# Antibody mutations against a Ceetrepovirus DUF551 protein

The target is a DUF551 domain-containing protein from Ceetrepovirus, or possibly one domain of it. The site combines strands and loops, with several aromatic side chains and accessible backbone groups. The binder is an antibody Fv.

Target: MTKTLADMTPDERQACVGMWCKIGENWLIIMWIDGDEVGLTSPAWTTPFFETAAKITPRFDIPRAWMPDGTPVKDA

Starting design: VH: EVQLVQSGAEVKKPGESLKISCKGSGYIFTAHHIAWVRQMPGKGLEWMGMIFPFNSTTRYSPSFQGQVTISADKSITTAYLQWSSLKASDTAMYYCARLDNASPEPSLYWGQGTLVTVSS VL: DIVMTQTPLSSPVTLGQPASISCRSSQSLVASNGYTLLSWLQQRPGQPPRLLIYKASSRASGVPDRFSGSGAGTDFTLKISRVEAEDVGVYYCMQLLEPPITFGGGTKVEIK

A model of the two together, with the target as the first chain:
Amino acid sequence: MTKTLADMTPDERQACVGMWCKIGENWLIIMWIDGDEVGLTSPAWTTPFFETAAKITPRFDIPRAWMPDGTPVKDA
Amino acid sequence: EVQLVQSGAEVKKPGESLKISCKGSGYIFTAHHIAWVRQMPGKGLEWMGMIFPFNSTTRYSPSFQGQVTISADKSITTAYLQWSSLKASDTAMYYCARLDNASPEPSLYWGQGTLVTVSS
Amino acid sequence: DIVMTQTPLSSPVTLGQPASISCRSSQSLVASNGYTLLSWLQQRPGQPPRLLIYKASSRASGVPDRFSGSGAGTDFTLKISRVEAEDVGVYYCMQLLEPPITFGGGTKVEIK
């Protein structure tokens, strides 16, 4: 699935908080979403720190870093 | 309320090891970088490095690479700074800080500091 | 490394008068998203640093409006419009664009 955040409803976008995405060569975690603006964090402190929803494809094929409320992912 | 609480002051001799701690509370510990900052007596601030506790990704300032070890234990929401062999020149105040530049209104939280004195 | 150069080293000020502190970076602090990743910190005597200004010009929560930040690119200014006794301390600029995270050398504000 290559659906961007822009292709999702507001509730669907918020469910993606804590998921990985890739922009250029950098792996980033979706930190927060406010409308079309998305905050991104990187373990290595690499840019971009913010992007628009249209540029972000959440990686559903990769285990998320944490749940949308910030709590740990339970073991499978 | 976000808090960073550091371990108490240390008086050590050259050659001894030391591990100081920074316990975070009131936020999702794994989601935010913790930095260590040195302030030598009467001097400015020096970033030593940082850790991203989720996966322990660590970055060091070139000046401190190989001189200290930064680590974290996410199960107790604690970051650490450690030396294997202290020198008198390590005498300083050490702060931990939660850094954030991914927020629209970033917050910056500092621990109270840990004074490390290394003398014969 | 991004070098942060801060002037003056010391700024003695009469109570109620303005203070102005300059910071210059060795390269642009503008991130790919257009934000300028320059912060100003205040360190009162005996205390840890405190965030005053983020993104060059935005005041942090609880910071009085007598503090203002300006500048873009590589040249930045912190102004205190009317210095009060509680403003005594050392002020630092800090860049958050890329590691190593670097600080200016500090400016001591004191009452003369």
């Amino acid at each position: 699935m290559t659906k961007t955040l822009a292709d999702m409803t507001p509730d669907e976008r918020q469910a993606c908080v804590g998921m990985w995405c890739k922009i250029g060569e950098n792996w980033l975690i979706i930190m927060w979403i406010d409308g079309d603006e998305v905050g991104l964090t990187s373990p290595a402190w690499t840019t971009p720190f913010f992007e628009t929803a249209a540029k972000i494809t959440p990686r559903f094929d990769i285990p998320r870093a944490w749940m949308p409320d910030g709590t740990p992912v339970k073991d499978a | 309320e976000v808090q960073l609480v550091q371990s108490g002051a240390e008086v050590k001799k050259p050659g001894e090891s030391l591990k100081i701690s920074c316990k975070g509370s009131g936020y999702i510990f794994t989601a935010h970088h913790i930095a260590w900052v040195r302030q030598m007596p009467g001097k400015g601030l020096e970033w030593m490095g940082m850790i991203f506790p989720f996966n322990s990704t660590t970055r060091y300032s070139p000046s401190f690479q190989g001189q200290v070890t930064i680590s974290a234990d996410k199960s107790i929401t604690t970051a650490y700074l450690q030396w294997s062999s202290l020198k008198a020149s390590d005498t300083a105040m050490y702060y931990c800080a939660r850094l954030d530049n991914a927020s629209p209104e970033p917050s910056l939280y500092w621990g109270q500091g840990t004074l490390v004195t290394v003398s014969s | 490394d991004i070098v942060m150069t801060q002037t003056p080293l010391s700024s003695p000020v009469t109570l109620g008068q303005p203070a102005s502190i300059s910071c210059r970076s060795s390269q642009s602090l503008v991130a790919s998203n257009g934000y300028t990743l320059l912060s100003w910190l205040q360190q009162r005597p005996g205390q840890p640093p405190r965030l005053l200004i983020y993104k060059a010009s935005s005041r942090a929560s609880g910071v009085p409006d007598r503090f203002s930040g300006s500048g873009a690119g590589t040249d930045f200014t912190l102004k205190i419009s009317r210095v009060e006794a509680e403003d005594v301390g050392v002020y630092y600029c800090m860049q958050l664009l890329e590691p190593p995270i670097t600080f200016g050398g500090g400016t001591k504000v004191e009452i003369k």

All structures and outcomes here are computed predictions, with no binding measurements behind them. Heavy- and light-chain residues carry the prefixes H: and L:, and target residues have none. Numbering is sequential along each chain and follows no antibody scheme. Each mutant is built on and compared with the reference, the best design so far.

## L:Y35F

L:Y35, in CDR-L1, hydrogen-bonds to E37 and rests against F50. Removing its hydroxyl leaves the score about level, and the starting design remains the reference. Phenylalanine keeps the F50 contact but loses the bond, suggesting that the bond adds little. Elsewhere, L:N33 leaves F50 and H:F52 gains S42.

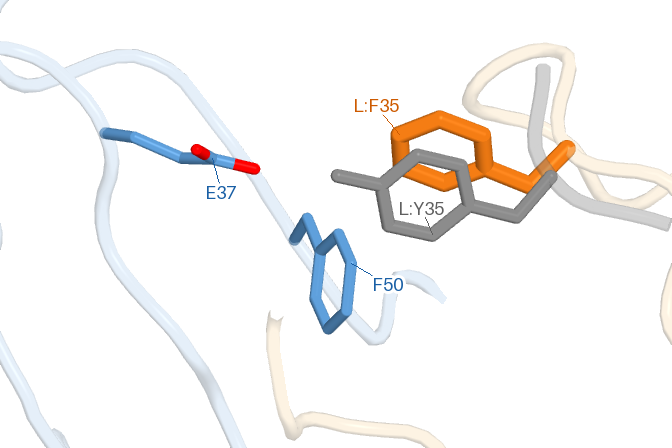
L:Y35F beside E37 and F50, with the old side chain gray, the new one orange and target residues blue. These views use one predicted model apiece and draw its polar contacts as dashes; only those that persist from model to model count as bonds in the text.

## H:F52V + L:L37I

H:F52, in CDR-H2, sits among I29, T41, P43 and W66, while L:L37, in CDR-L1, touches F49. This mutant is far inferior by the score and is dropped. Neither new residue can be placed reliably. Valine probably cannot span the surface that the ring covers, though the light-chain mutation may contribute.

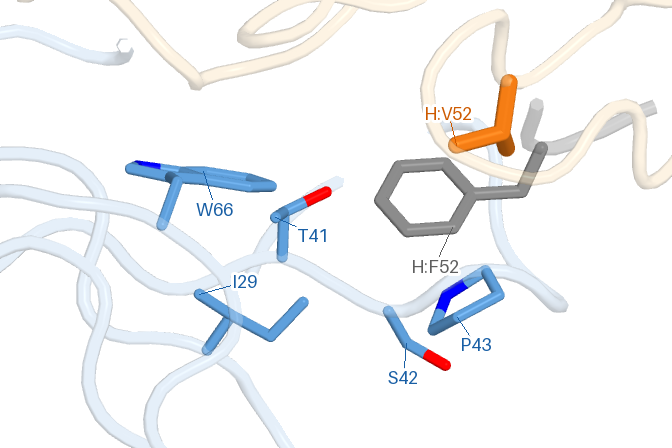
H:F52V with I29, T41, P43 and W66.

## H:A102G

H:A102, in CDR-H3, touches L40 and hydrogen-bonds through its backbone to W32. Glycine is predicted to impair binding, so alanine stays. The mutant's pose is uncertain, but losing the methyl group may both remove packing and loosen the loop.

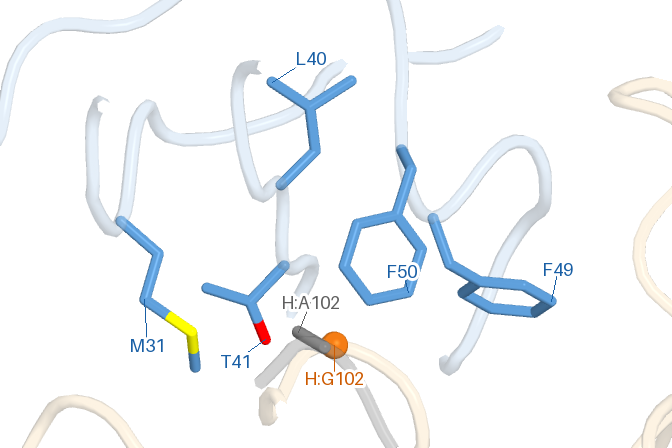
H:A102G near M31, L40, T41, F49 and F50.

## H:N101H + H:A102P

In CDR-H3, H:N101 lies against W45 and F49, next to the contacts of H:A102 with W32 and L40. The modelled interface improves, and this mutant becomes the reference. Histidine keeps both aromatic neighbours and adds T41. Proline meets F50 in place of alanine's contacts. Broader packing and a stiffer loop are both plausible causes, and the pair does not separate them.

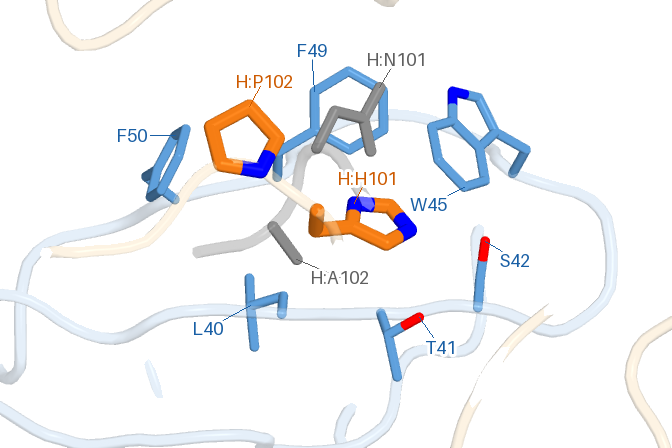
H:N101H + H:A102P with L40, T41, W45, F49 and F50.

## L:E98W

L:E98, in CDR-L3, only grazes W45. Tryptophan here is expected to hurt and is not kept. It reaches T47, and L:A31 gains F50, but L:L37 loses F49 and the backbone of L:L96 loses its hydrogen bond to W45. The bulky ring seems to shift the light chain away from more useful contacts.

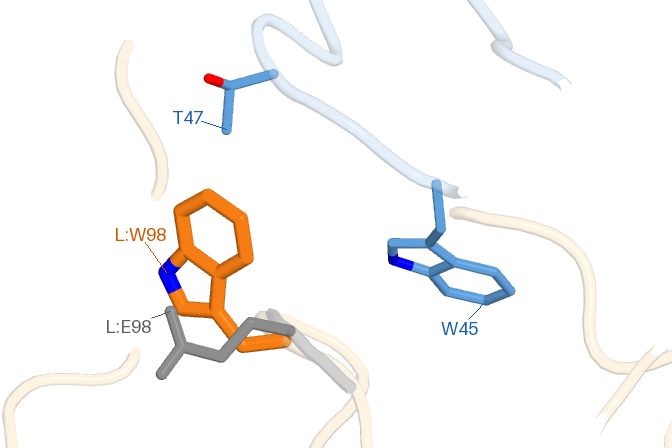
L:E98W beside W45 and T47.

## H:P102N

H:P102 rests on F50 in the reference. The asparagine mutant is inferior by the score, and proline is retained. Yet asparagine touches M31, L40 and F50 and forms hydrogen bonds with W32, T41 and the L40 backbone. These contacts do not explain the result. Lost rigidity, or the cost of burying an amide, may outweigh them.

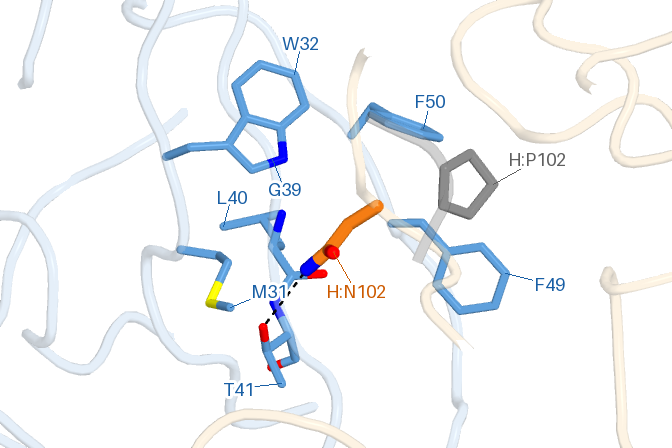
H:P102N among M31, W32, L40, T41 and F50.

## H:L99M + L:L96V

H:L99 in CDR-H3 and L:L96 in CDR-L3 both lie against W45, and the latter also bonds to it through its backbone. Predicted binding is essentially unchanged, so the reference stands. Methionine still touches W45, while valine keeps only the backbone bond. H:H101 gains a bond to the L40 backbone and H:P102 gains F49, perhaps offsetting the lost packing.

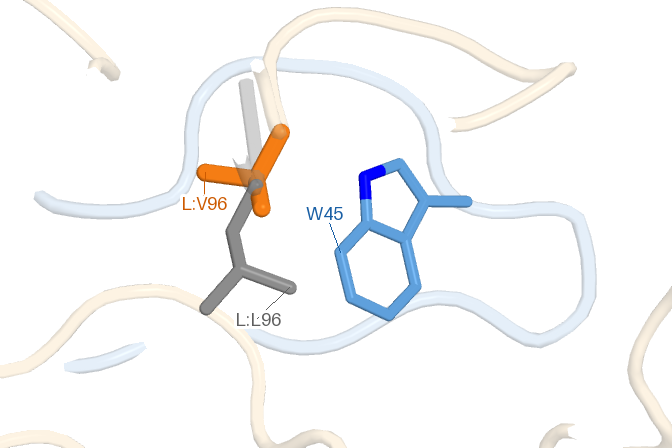
L:L96V next to W45.

## H:H33Y + H:F54Y

H:H33, in CDR-H1, hydrogen-bonds to the backbone of S42 and P43 and touches W45. H:F54, in CDR-H2, covers A65 and W66. With two tyrosines the modelled interface deteriorates sharply, and both are discarded. No dependable pose emerges. Tyrosine may be too long to reproduce histidine's bonds, or the added hydroxyl at H:54 may suit its nonpolar surroundings poorly.

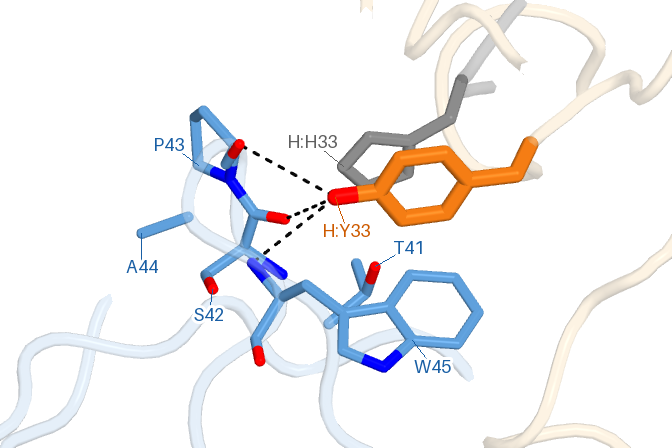
H:H33Y alongside the target segment from T41 to W45.

## H:T30M

H:T30, in CDR-H1, makes only marginal contact with W66. Methionine is predicted to improve binding and joins the reference. It lies against both W66 and P72, so a flexible, nonpolar side chain may suit this patch better than the short, branched, polar threonine.

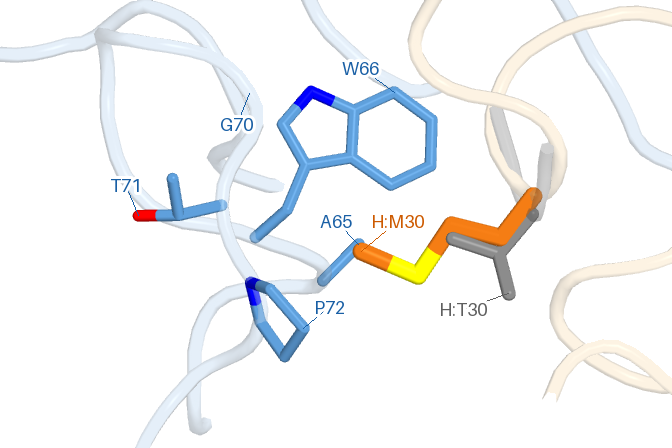
H:T30M near A65, W66, G70 and P72.

## L:N33R

L:N33, in CDR-L1, touches F50. The arginine mutant is superior by the score and becomes the reference. Arginine keeps F50, extends along E51 and T52, and forms a salt bridge with E37. Its positive charge and long reach probably both suit these strands, which carry acidic residues.

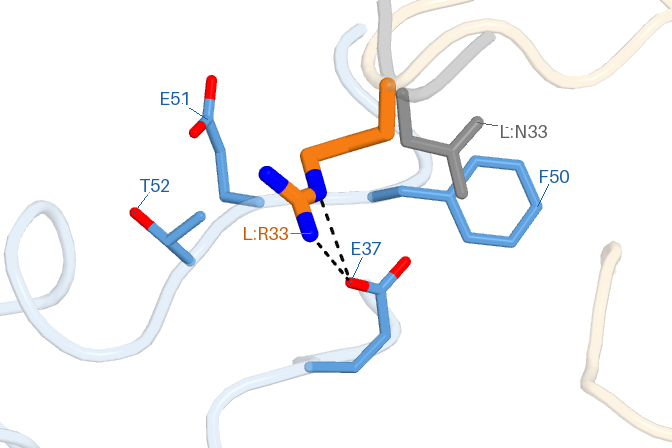
L:N33R with E37, F50, E51 and T52.

## H:I28T + L:Y35F

H:I28, in CDR-H1, sits against G70, while L:Y35 touches F50 and E37 and hydrogen-bonds to the latter. The score hardly moves, and neither mutation is adopted. Threonine keeps the G70 contact and adds a bond to its backbone, while phenylalanine retains only F50. The effects could cancel, but the earlier neutral result for L:Y35F suggests that both are small.

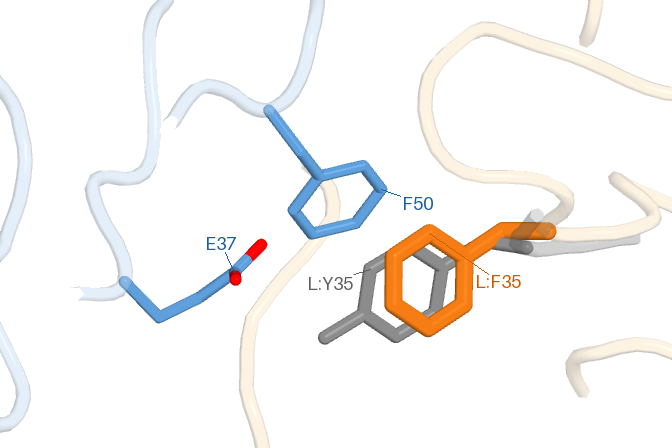
L:Y35F shown with E37 and F50.

## H:I28V

Here H:I28, the neighbour of G70, is shortened by one carbon. This is expected neither to help nor to hurt, and isoleucine stays. Valine still reaches G70, consistent with a tolerant position. Farther off, H:H101 loses its L40 bond and T41 packing, and H:S103 leaves W32, at no evident cost.

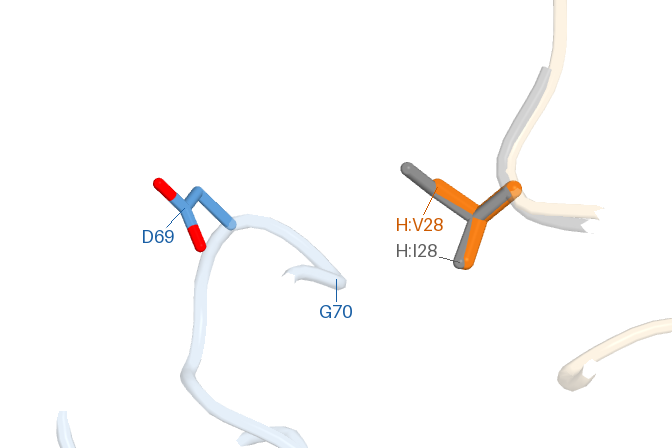
H:I28V beside D69 and G70.

## L:I101L

L:I101, in CDR-L3, just brushes W45. Leucine leaves the modelled interface about as good as before and is not carried forward. It makes fuller contact with W45, but that ring may already be well enough enclosed.

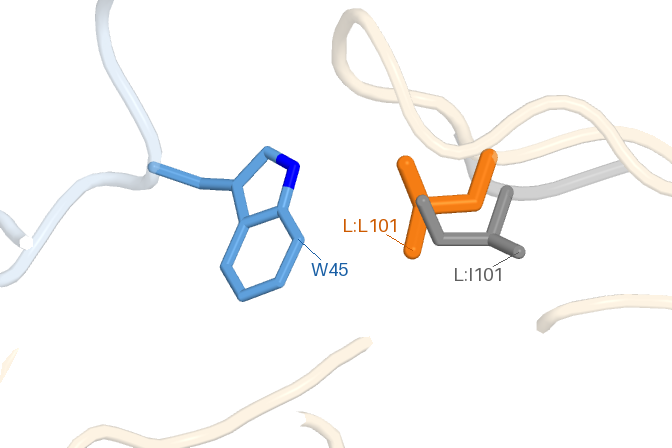
L:I101L next to W45.

## H:F52I

In the current reference, H:F52 contacts I29, P43 and W66. Isoleucine is predicted to impair binding severely and is rejected. Its placement is unresolved. This single mutation suggests that hydrophobicity is not enough and that the site needs a broad, flat ring, which also fits the earlier mutant containing H:F52V.

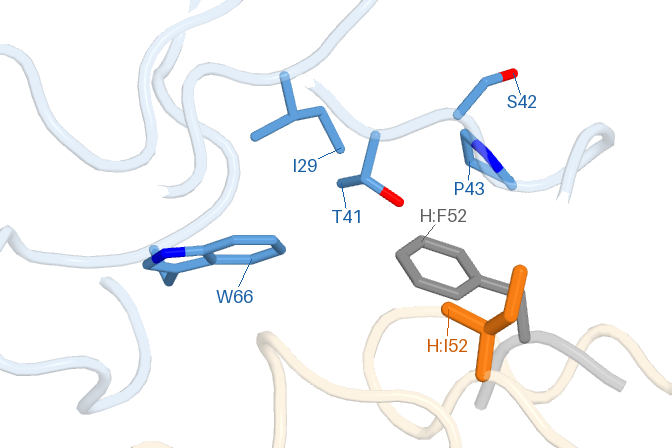
H:F52I among I29, T41, P43 and W66.

## H:M30A + L:L97M

H:M30 lies on W66 and P72, while L:L97, in CDR-L3, is at the fringe of W45 and F49. The mutant roughly ties with the reference, which is kept. Alanine only skims W66, and L:M97 stays peripheral. H:H101 loses its L40 bond and T41 packing, and H:P102 loses F49. Unless L:L97M compensates, the earlier gain at H:30 may owe as much to removing threonine as to methionine's contacts.

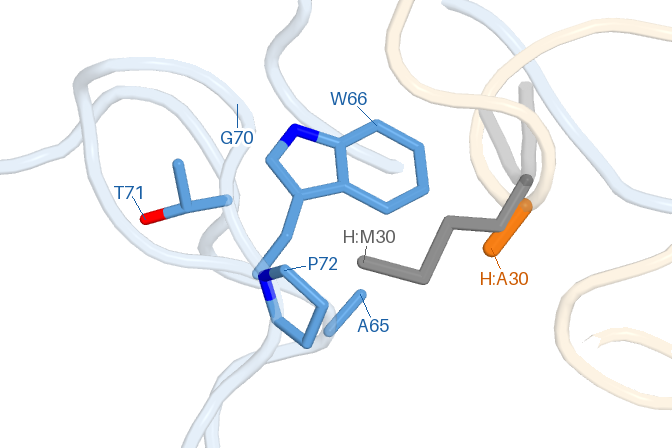
H:M30A near A65, W66, G70 and P72.

## H:H101D

H:H101 hydrogen-bonds to T41 and the L40 backbone and lies against T41 and F49. Aspartate leaves predicted binding much the same, and histidine remains. The new residue has no stable target contact, while L:K55 gains F50 and H:S103 loses W32. Histidine's contacts therefore look dispensable. This hints that proline drives the earlier paired gain, although H:A102P is never tested alone.

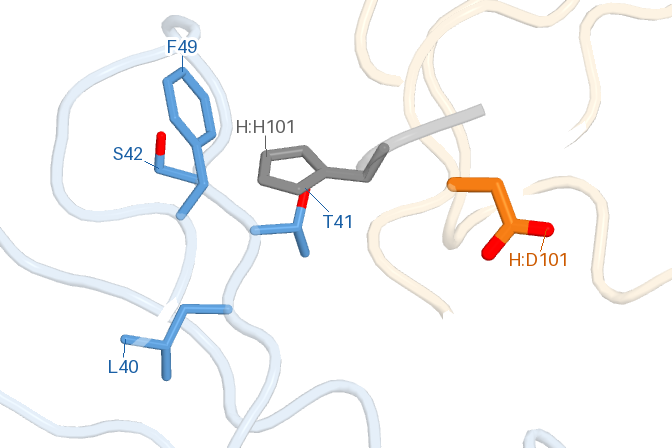
H:H101D with L40, T41, S42 and F49.

## The design with H:T30M + H:N101H + H:A102P + L:N33R

The best design overall is the reference established by L:N33R. It is far superior to the start by the score, and its interface is predicted with moderate confidence.

Final design: VH: EVQLVQSGAEVKKPGESLKISCKGSGYIFMAHHIAWVRQMPGKGLEWMGMIFPFNSTTRYSPSFQGQVTISADKSITTAYLQWSSLKASDTAMYYCARLDHPSPEPSLYWGQGTLVTVSS VL: DIVMTQTPLSSPVTLGQPASISCRSSQSLVASRGYTLLSWLQQRPGQPPRLLIYKASSRASGVPDRFSGSGAGTDFTLKISRVEAEDVGVYYCMQLLEPPITFGGGTKVEIK

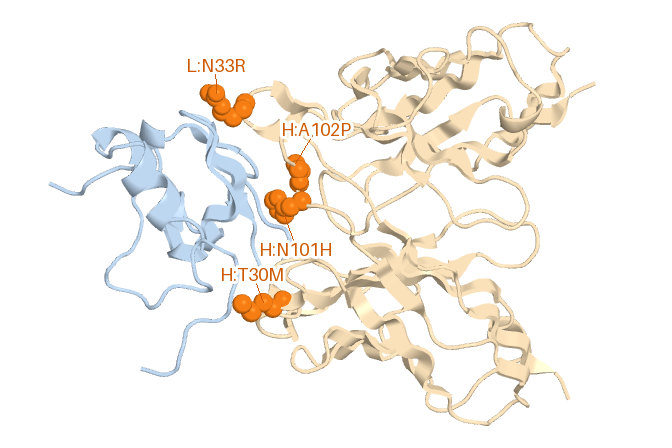
The final complex, with the target pale blue, the binder pale orange and side chains that differ from the start as orange spheres.

## What the predictions favor

The predictions favor phenylalanine at H:52, against I29, P43 and W66. They also support keeping H:H33 on the S42 and P43 backbone and H:F54 on A65 and W66, although these two are only changed together. W45 is best left enclosed by H:M50, H:L99, L:L96 and L:P99, with its bond to the L:L96 backbone intact.

Near F49 and F50, the models prefer a rigid proline at H:102 and a long, positive side chain at L:33 that reaches E37. Methionine is preferred to threonine at H:30, though alanine may serve. H:28, H:101, L:35 and L:101 tolerate the substitutions tried.

The changes to avoid are branched aliphatic residues at H:52, glycine or asparagine at H:102, tryptophan at L:98, and paired tyrosines at H:33 and H:54. Extra hydrogen bonds alone are a poor guide to predicted binding at this site.